A lone tyrosine stood out among the valines, threonines and acidic residues of a largely helical site on the target, a HalOD1 output domain-containing protein. The binder was a 123-residue nanobody. All structures were modelled, and every gain, loss or unchanged result below was a computed estimate, not a measurement.

Target sequence: MCTQSHAAGDETGYDPTTGTYHATFEPTAPDDSVVVAIVTAVATATNRSVTALEPLYWTVDAESLAVLLASSPTDPIEVAFTYEDCRVTVSSHGTVVVDPSE

Starting nanobody: QVQLQESGGGLVQAGGSLRLSCTASGRTSFTYTMGWFRQAPGKEREFVATVLLHFGETDYADSVKGRFTISRDNAKNTVYLQMNSLKPEDTAVYYCAADRGFSLSRGGDYDYWGQGTQVTVSS

Predicted starting complex, target first:
């Protein structure tokens, strides 16, 4: 079973087929929900407290990321980066995928 | 880009209670930790309490544990410090601080600071 302490669906889940951790956020507003989703998913993927992670803003401009993802472009946008030695992919349709094998 | 405004300071007798408020304004999205520090005359600024705004996890200095409670109201962008069983040693200027990381930092490396509010505890 995934290490998530709550029901799956709107919190971090583990996909054993790919070895990745998945979270969702609400993409229609350029707020900090995407940052919370990223940090929570990475904390789960690395089995660490969120307080043990480096601030996300050291890696990516979180406000600009939120604005870009909320822009609702004709084609979906994906943004990928390395954070805490995980490959993180975030989409404009409200998904976060964390691959800790990086 | 974030301004912090403290309120609720004043003069109180030993054993009394006081509640400080700190309201954040400006570009308040992407601020994840808020806390309280204090500085008495002739002393270094010291950590009092901190809270993660989205998760609710808290930390307290040993000298205030059990007497002070930090809380937040995210809808109002406000944190509170409920100070009970006050002692003359609690006399200080209390500063609100906010940070763009999720660290419960005791070291005062927060990104944003308020101007401070005076708390004076008389015997």
């Amino acid at each position: 079973m995934c290490t998530q302490s709550h029901a799956a669906g709107d919190e971090t889940g583990y996909d054993p087929t790919t070895g990745t951790y998945h979270a969702t956020f609400e993409p229609t507003a350029p707020d900090d929900s995407v940052v919370v989703a990223i940090v929570t998913a990475v904390a789960t993927a690395t089995n660490r407290s969120v307080t043990a992670l480096e601030p996300l803003y050291w890696t990516v401009d979180a406000e600009s990321l939120a604005v870009l993802l909320a822009s609702s472009p004709t084609d979906p946008i994906e943004v990928a980066f390395t954070y805490e030695d995980c490959r993180v992919t975030v989409s404009s349709h409200g998904t976060v995928v964390v691959d800790p094998s990086e | 880009q974030v301004q912090l405004q403290e309120s609720g300071g004043g003069l109180v007798q030993a054993g009394g209670s006081l509640r400080l408020s700190c309201t954040a304004s400006g570009r308040t999205s992407f601020t994840y930790t808020m806390g309280w520090f204090r500085q008495a005359p002739g002393k270094e600024r010291e950590f009092v309490a901190t809270v993660l705004l989205h998760f609710g996890e808290t930390d307290y200095a040993d000298s205030v544990k059990g007497r002070f409670t930090i809380s937040r109201d995210n809808a109002k962008n406000t944190v509170y410090l409920q100070m009970n069983s006050l002692k003359p040693e609690d006399t200080a200027v209390y500063y609100c601080a906010a940070d763009r990381g999720f660290s419960l930092s005791r070291g005062g490396d927060y990104d944003y600071w308020g101007q401070g509010t005076q708390v004076t505890v008389s015997s």

Numbering runs sequentially along each chain, not by an antibody scheme. Residues belong to the nanobody unless marked as the target's. Each mutant was compared with the parent sequence, the best design up to that point, and its mutations were kept only if it ranked better.

At the start, Phe30 in CDR1 lay against target Asp31, Asp32, Val35, Ala62, Glu63 and Ala66. His54 in CDR2 hydrogen-bonded to target Asp32, while Phe55 and Phe102 covered the target's valines.

## Mutant 1

Asp111 to Asn, in CDR3, left the ranking essentially unchanged. The aspartate had only grazed target Tyr57, and the amide formed a hydrogen bond to it, with no evident benefit.

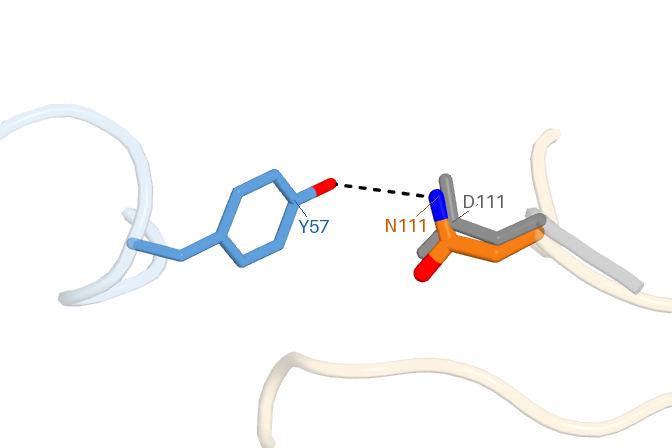
Asp111 to Asn beside target Tyr57, with the old side chain in gray, the new one in orange and target residues in blue. These views use one predicted model apiece and draw its polar contacts as dashes; the description keeps to bonds found in a majority of the models.

## Mutant 2

Phe30 to Glu, Glu57 to Arg and Ser103 to Asn together ranked about level with the parent sequence. Glu30 replaced broad aromatic packing with a negative charge near target Asp61 and Glu63, while positions 57 and 103 remained peripheral. His54 also lost its hydrogen bond, and Phe102 its contact with target Val35. The contacts did not explain why this was tolerated.

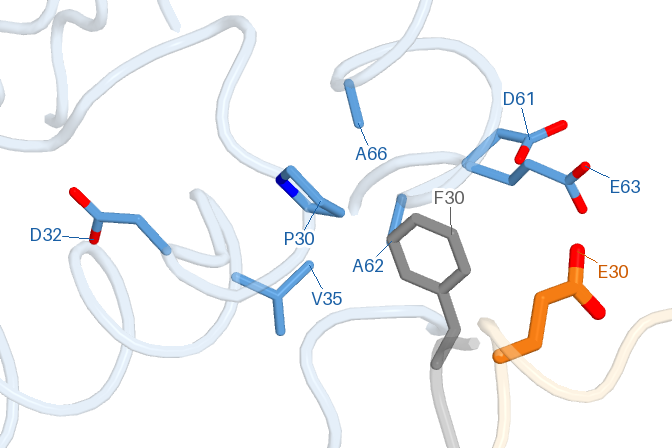
Phe30 to Glu among target Asp32, Val35, Asp61, Glu63 and neighbors.

## Mutant 3

His54 to Gly with Arg100 to His gave a predicted loss. His54 had bonded to target Asp32 and touched target Val36, and Arg100 in CDR3 had rested against target Tyr57. The mutant could not be placed reliably, and either mutation might have been responsible.

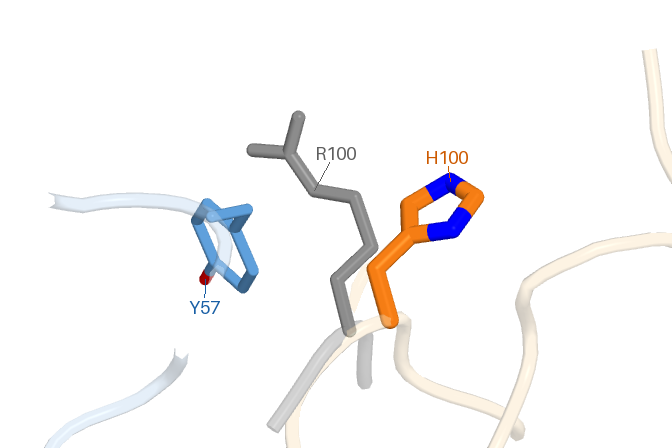
Arg100 to His near target Tyr57.

## Mutant 4

Tyr32 to Phe, in CDR1, ranked better and entered the parent sequence. Both rings lay against target Asp32 and Val35. Removing the hydroxyl may have spared the cost of partly burying a polar group.

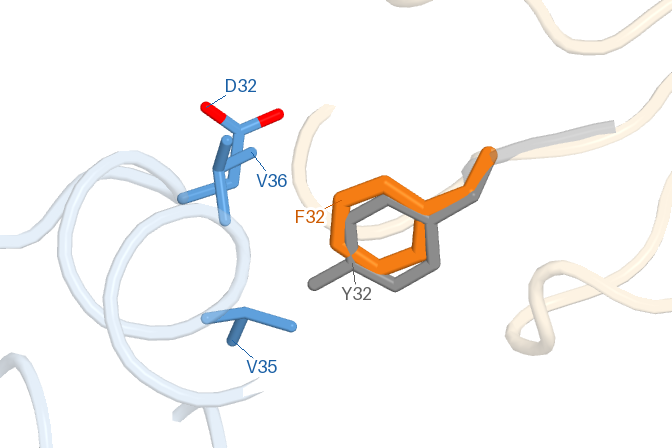
Tyr32 to Phe beside target Asp32, Val35 and Val36.

## Mutant 5

Asp99 to Asn and Leu104 to Ile, both in CDR3, made no appreciable difference. Position 99 had no lasting target contact in either form, and isoleucine met target Thr51 much as leucine had.

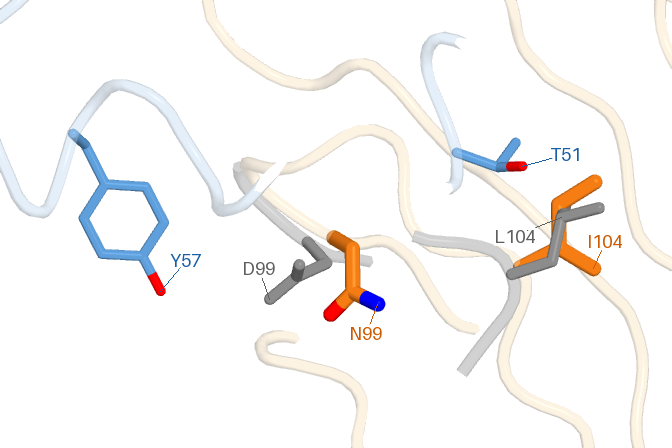
Leu104 to Ile and Asp99 to Asn, with target Thr51 and Tyr57.

## Mutant 6

Arg27 to Gln with Leu52 to Arg produced a large predicted loss. Arg27 had formed a salt bridge with target Glu63, and Leu52 had adjoined target Thr51. No dependable binding mode emerged. A long, charged side chain at 52 may have fitted poorly against this uncharged patch, although the mutations were not separated.

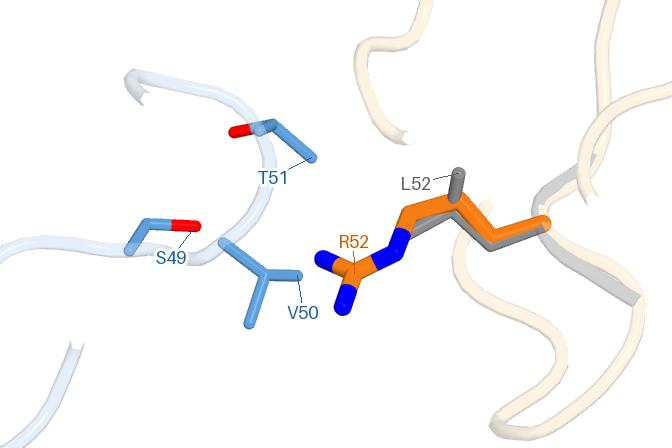
Leu52 to Arg, overlaid on the earlier pose, near target Ser49, Val50 and Thr51.

## Mutant 7

Arg27 to Gly and Thr31 to Ile yielded a predicted gain, and both were retained. The salt bridge to target Glu63 disappeared, and position 31 made no stable contact before or after. The bridge was therefore dispensable here, but the contacts left the gain unexplained.

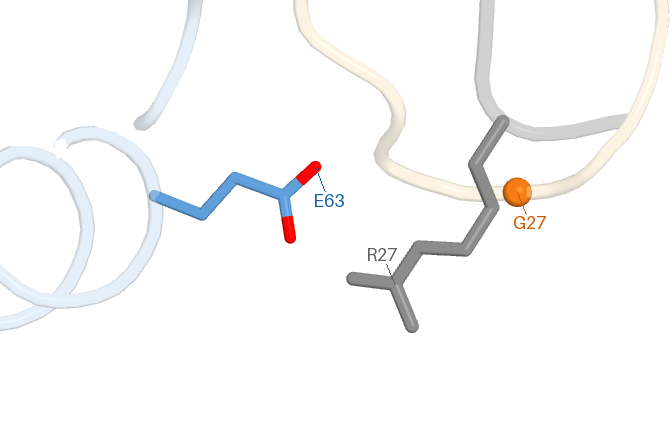
Arg27 to Gly near target Glu63.

## Mutant 8

Phe55 to Lys, in CDR2, ranked far worse. The ring had covered target Val50, and with lysine the complex could not be modelled with confidence. A flexible, charged side chain was probably a poor partner for this nonpolar surface.

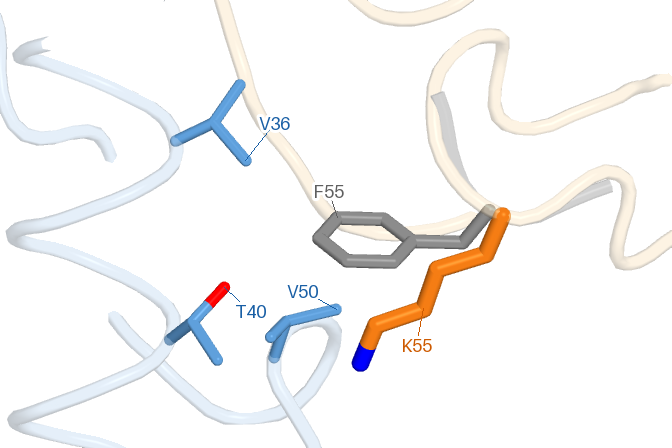
Phe55 to Lys, overlaid on the earlier pose, near target Val36, Thr40 and Val50.

## Mutant 9

Leu52 to Met with Arg100 to Gln brought a steep predicted loss. Methionine engaged target Val50 and Thr51 more fully than leucine had, and glutamine still met target Tyr57. Contacts alone did not account for the result, though losing a positive charge opposite an acidic target may have contributed.

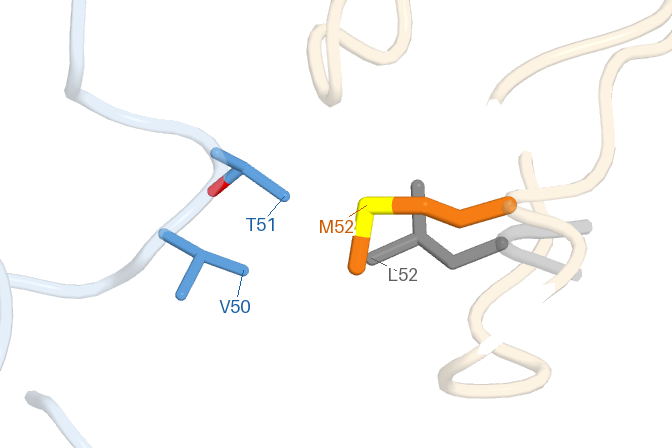
Leu52 to Met beside target Val50 and Thr51.

## Mutant 10

Phe30 to Asn, Glu57 to Arg and Asp111 to Trp ranked much worse, and the binding mode became uncertain. Phe30 had made extensive contact, whereas Glu57 and Asp111 had only brushed the target. Losing the ring was an obvious suspect, but mutant 2 had tolerated that, so the bulky Trp111 or the combination may have mattered.

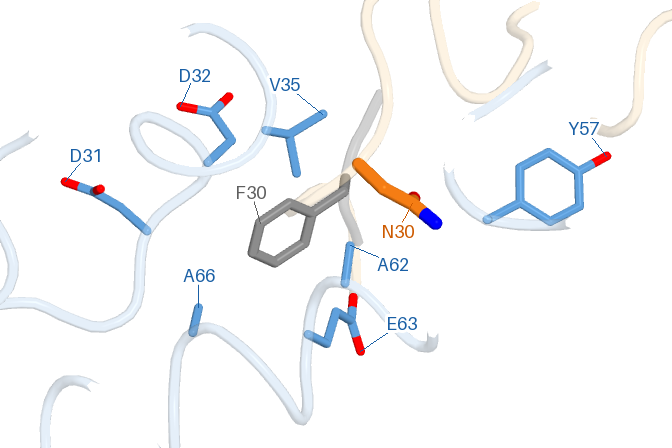
Phe30 to Asn, overlaid on the earlier pose, among target Asp32, Val35, Glu63 and neighbors.

## Mutant 11

Arg100 to Lys alone caused a predicted loss. Lysine kept both the charge and the contact with target Tyr57. This suggested a specific advantage for arginine, whose flat guanidinium group can stack on a ring and offers more ways to hydrogen-bond.

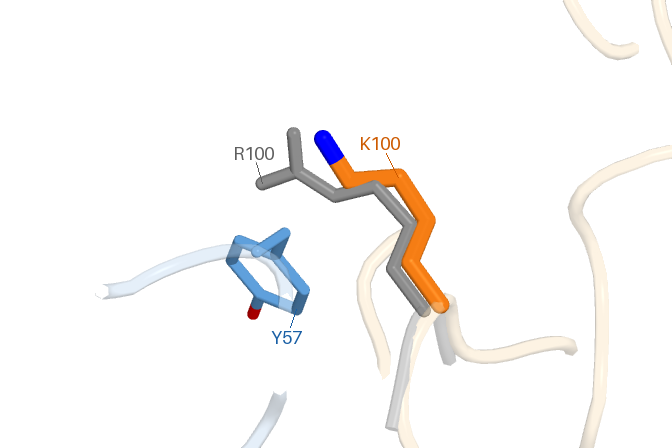
Arg100 to Lys against target Tyr57.

## Mutant 12

Thr28 to Val, Ser29 to Arg and Phe55 to Tyr ranked worse. Position 28 stayed clear of the target, Arg29 newly reached target Asp31, and Tyr55 added a hydrogen bond to target Thr40 while remaining on target Val50. The added contacts did not explain the decline.

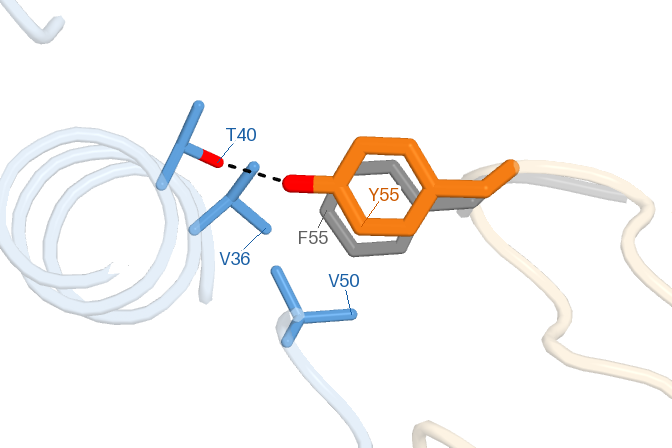
Phe55 to Tyr near target Val36, Thr40 and Val50.

## Mutant 13

Ser29 to Thr, Arg100 to Gln and Gly101 to Leu resulted in a predicted loss. Thr29 gained contact with target Asp31, and Leu101 settled against target Pro55 and Tyr57. However, Gln100 left that tyrosine and Phe102 came away from target Val50, so the new packing may have displaced more useful interactions.

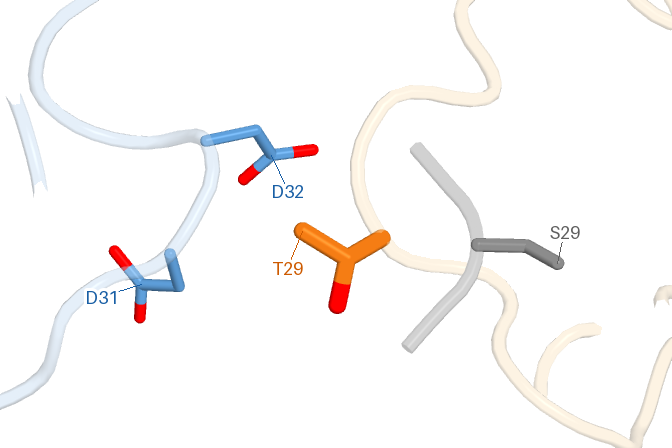
Ser29 to Thr near target Asp31 and Asp32, with the old binder overlaid on the new pose.

## Mutant 14

Phe32 to Leu gave a predicted gain and was carried forward. Leucine stayed against target Asp32 but no longer packed with target Val35. The contacts offered no reason for the gain, although it showed that an aromatic ring was not required here.

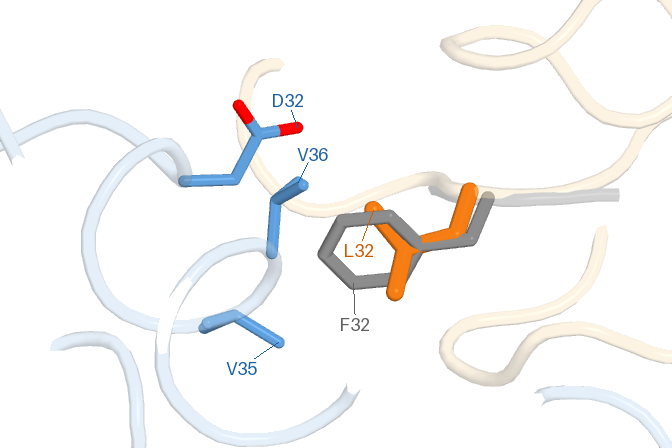
Phe32 to Leu beside target Asp32, Val35 and Val36.

## Mutant 15

Phe102 to Ala, in CDR3, ranked far worse. The ring had spanned target Val39 and Val50, whereas alanine reached only the latter. The nanobody shifted, pulling Phe30 off target Asp31 and Asp32, and Leu32 off target Asp32. Phe102 thus appeared to be an anchor that also held CDR1 in position.

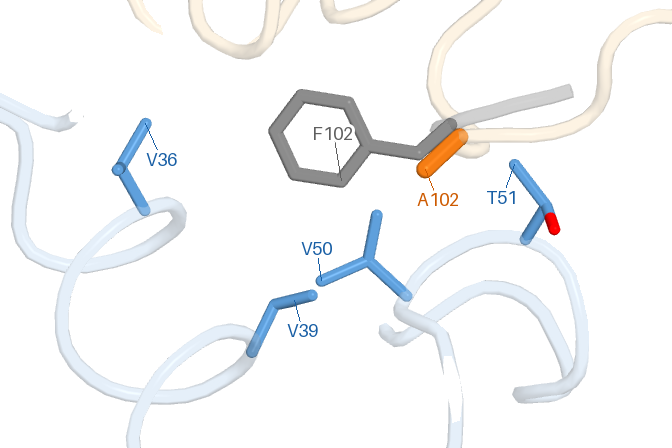
Phe102 to Ala among target Val36, Val39, Val50 and Thr51.

## Mutant 16

Ser29 to Trp with Leu53 to Trp led to a large predicted loss. Position 29 exchanged glancing contacts with target Asp31 and Asp32 for equally faint ones with target Pro30 and Glu63. Position 53 remained off the target. Bulk was added without real packing, but the cause of the loss was unclear.

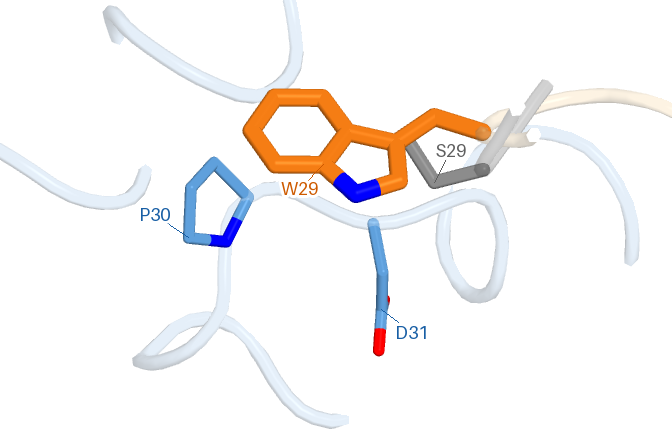
Ser29 to Trp near target Pro30 and Asp31.

## Mutant 17

Ser29 to Leu, Phe55 to Thr and Asp111 to Tyr ranked much worse. Leu29 only skimmed the target, Thr55 fell short of target Val50, and Tyr111 lacked the hydrogen bond that Asp111 made to target Tyr57 in this parent sequence. Phe102 gained contact with target Val36, but His54 lost its packing against target Asp32. Removal of the Phe55 ring plausibly contributed, as in mutant 8.

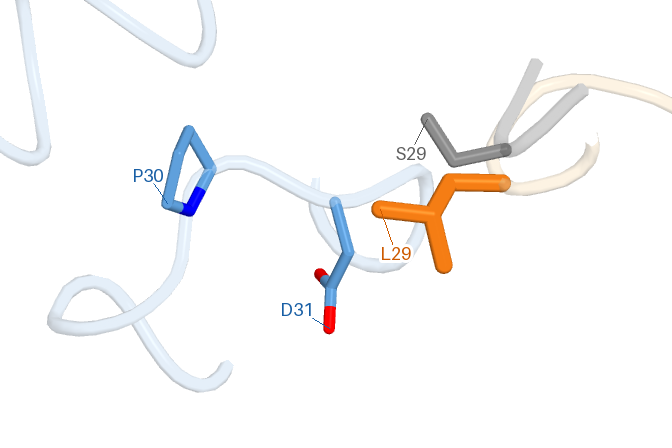
Ser29 to Leu near target Pro30 and Asp31.

## Mutant 18

Ser29 to Trp, Leu32 to Phe and Leu104 to Asp produced a predicted gain, and all three joined the parent sequence. Trp29 now lay against target Glu63, Phe32 recovered target Val35, and Asp104 added a hydrogen bond to the existing contact with target Thr51. Phe30 also gained a backbone hydrogen bond with target Glu63, and Phe102 reached target Thr51. No single mutation could be credited, particularly as Trp29 and Phe32 had each fared differently in other backgrounds.

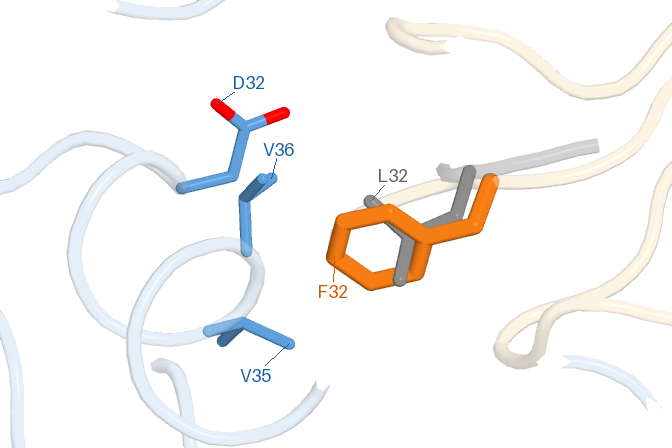
Leu32 to Phe beside target Asp32, Val35 and Val36.

## Mutant 19

Phe30 to Trp, Phe32 to Ile and Phe102 to Ala incurred a heavy predicted loss, leaving no credible pose. The CDR1 rings had covered target Asp32 and Val35, and Phe102 had covered target Val39, Val50 and Thr51. Ala102 had been damaging on its own, so the other mutations could not be judged.

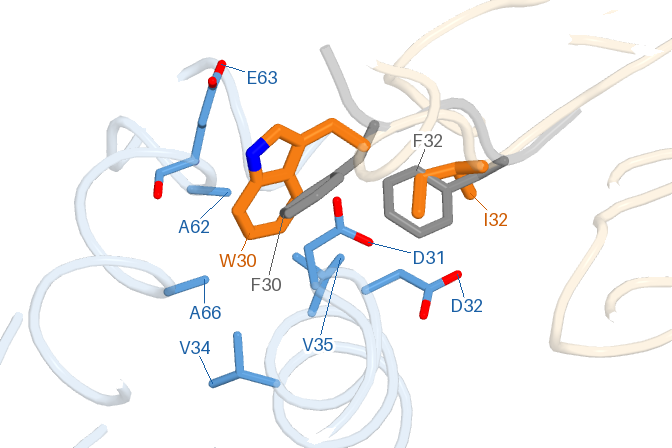
Phe30 to Trp and Phe32 to Ile among target Asp32, Val35, Glu63 and neighbors.

## Final design and preferences of the site

Mutant 18 was the best design overall. It ranked far better than the start and had a confidently predicted interface, carrying Arg27 to Gly, Ser29 to Trp, Thr31 to Ile, Tyr32 to Phe and Leu104 to Asp.

Final nanobody: QVQLQESGGGLVQAGGSLRLSCTASGGTWFIFTMGWFRQAPGKEREFVATVLLHFGETDYADSVKGRFTISRDNAKNTVYLQMNSLKPEDTAVYYCAADRGFSDSRGGDYDYWGQGTQVTVSS

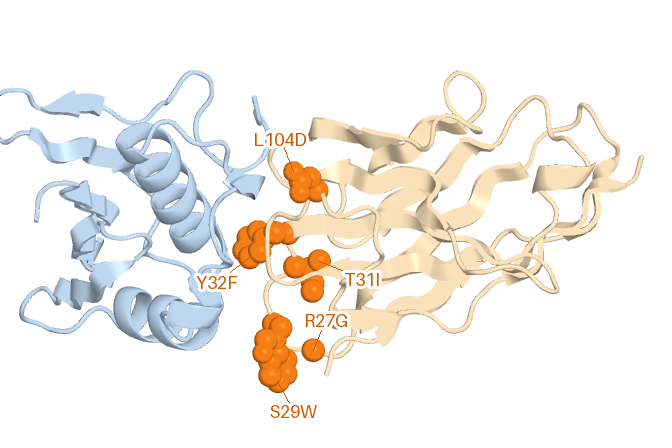
The final complex, with the target in pale blue, the binder in pale orange and side chains that differ from the start as orange spheres.

The predictions most clearly favored Phe55 and Phe102 over the target's valine patch, and Arg100 against target Tyr57. Position 32 did better with nonpolar phenylalanine or leucine than with tyrosine. Phe30 supplied the broadest contact and His54 a hydrogen bond to target Asp32, though neither was tested alone. Leu52 beside target Thr51 was never bettered. At the rim, Trp29 on target Glu63 and Asp104 on target Thr51 were favored only as part of a combination.

The predictions argued against shrinking Phe102, placing a charged or small polar residue at 55, or replacing Arg100, even with lysine. An extra hydrogen bond or salt bridge did not by itself guarantee a better rank, and the designs that improved all kept the aromatic cover over the target's valines.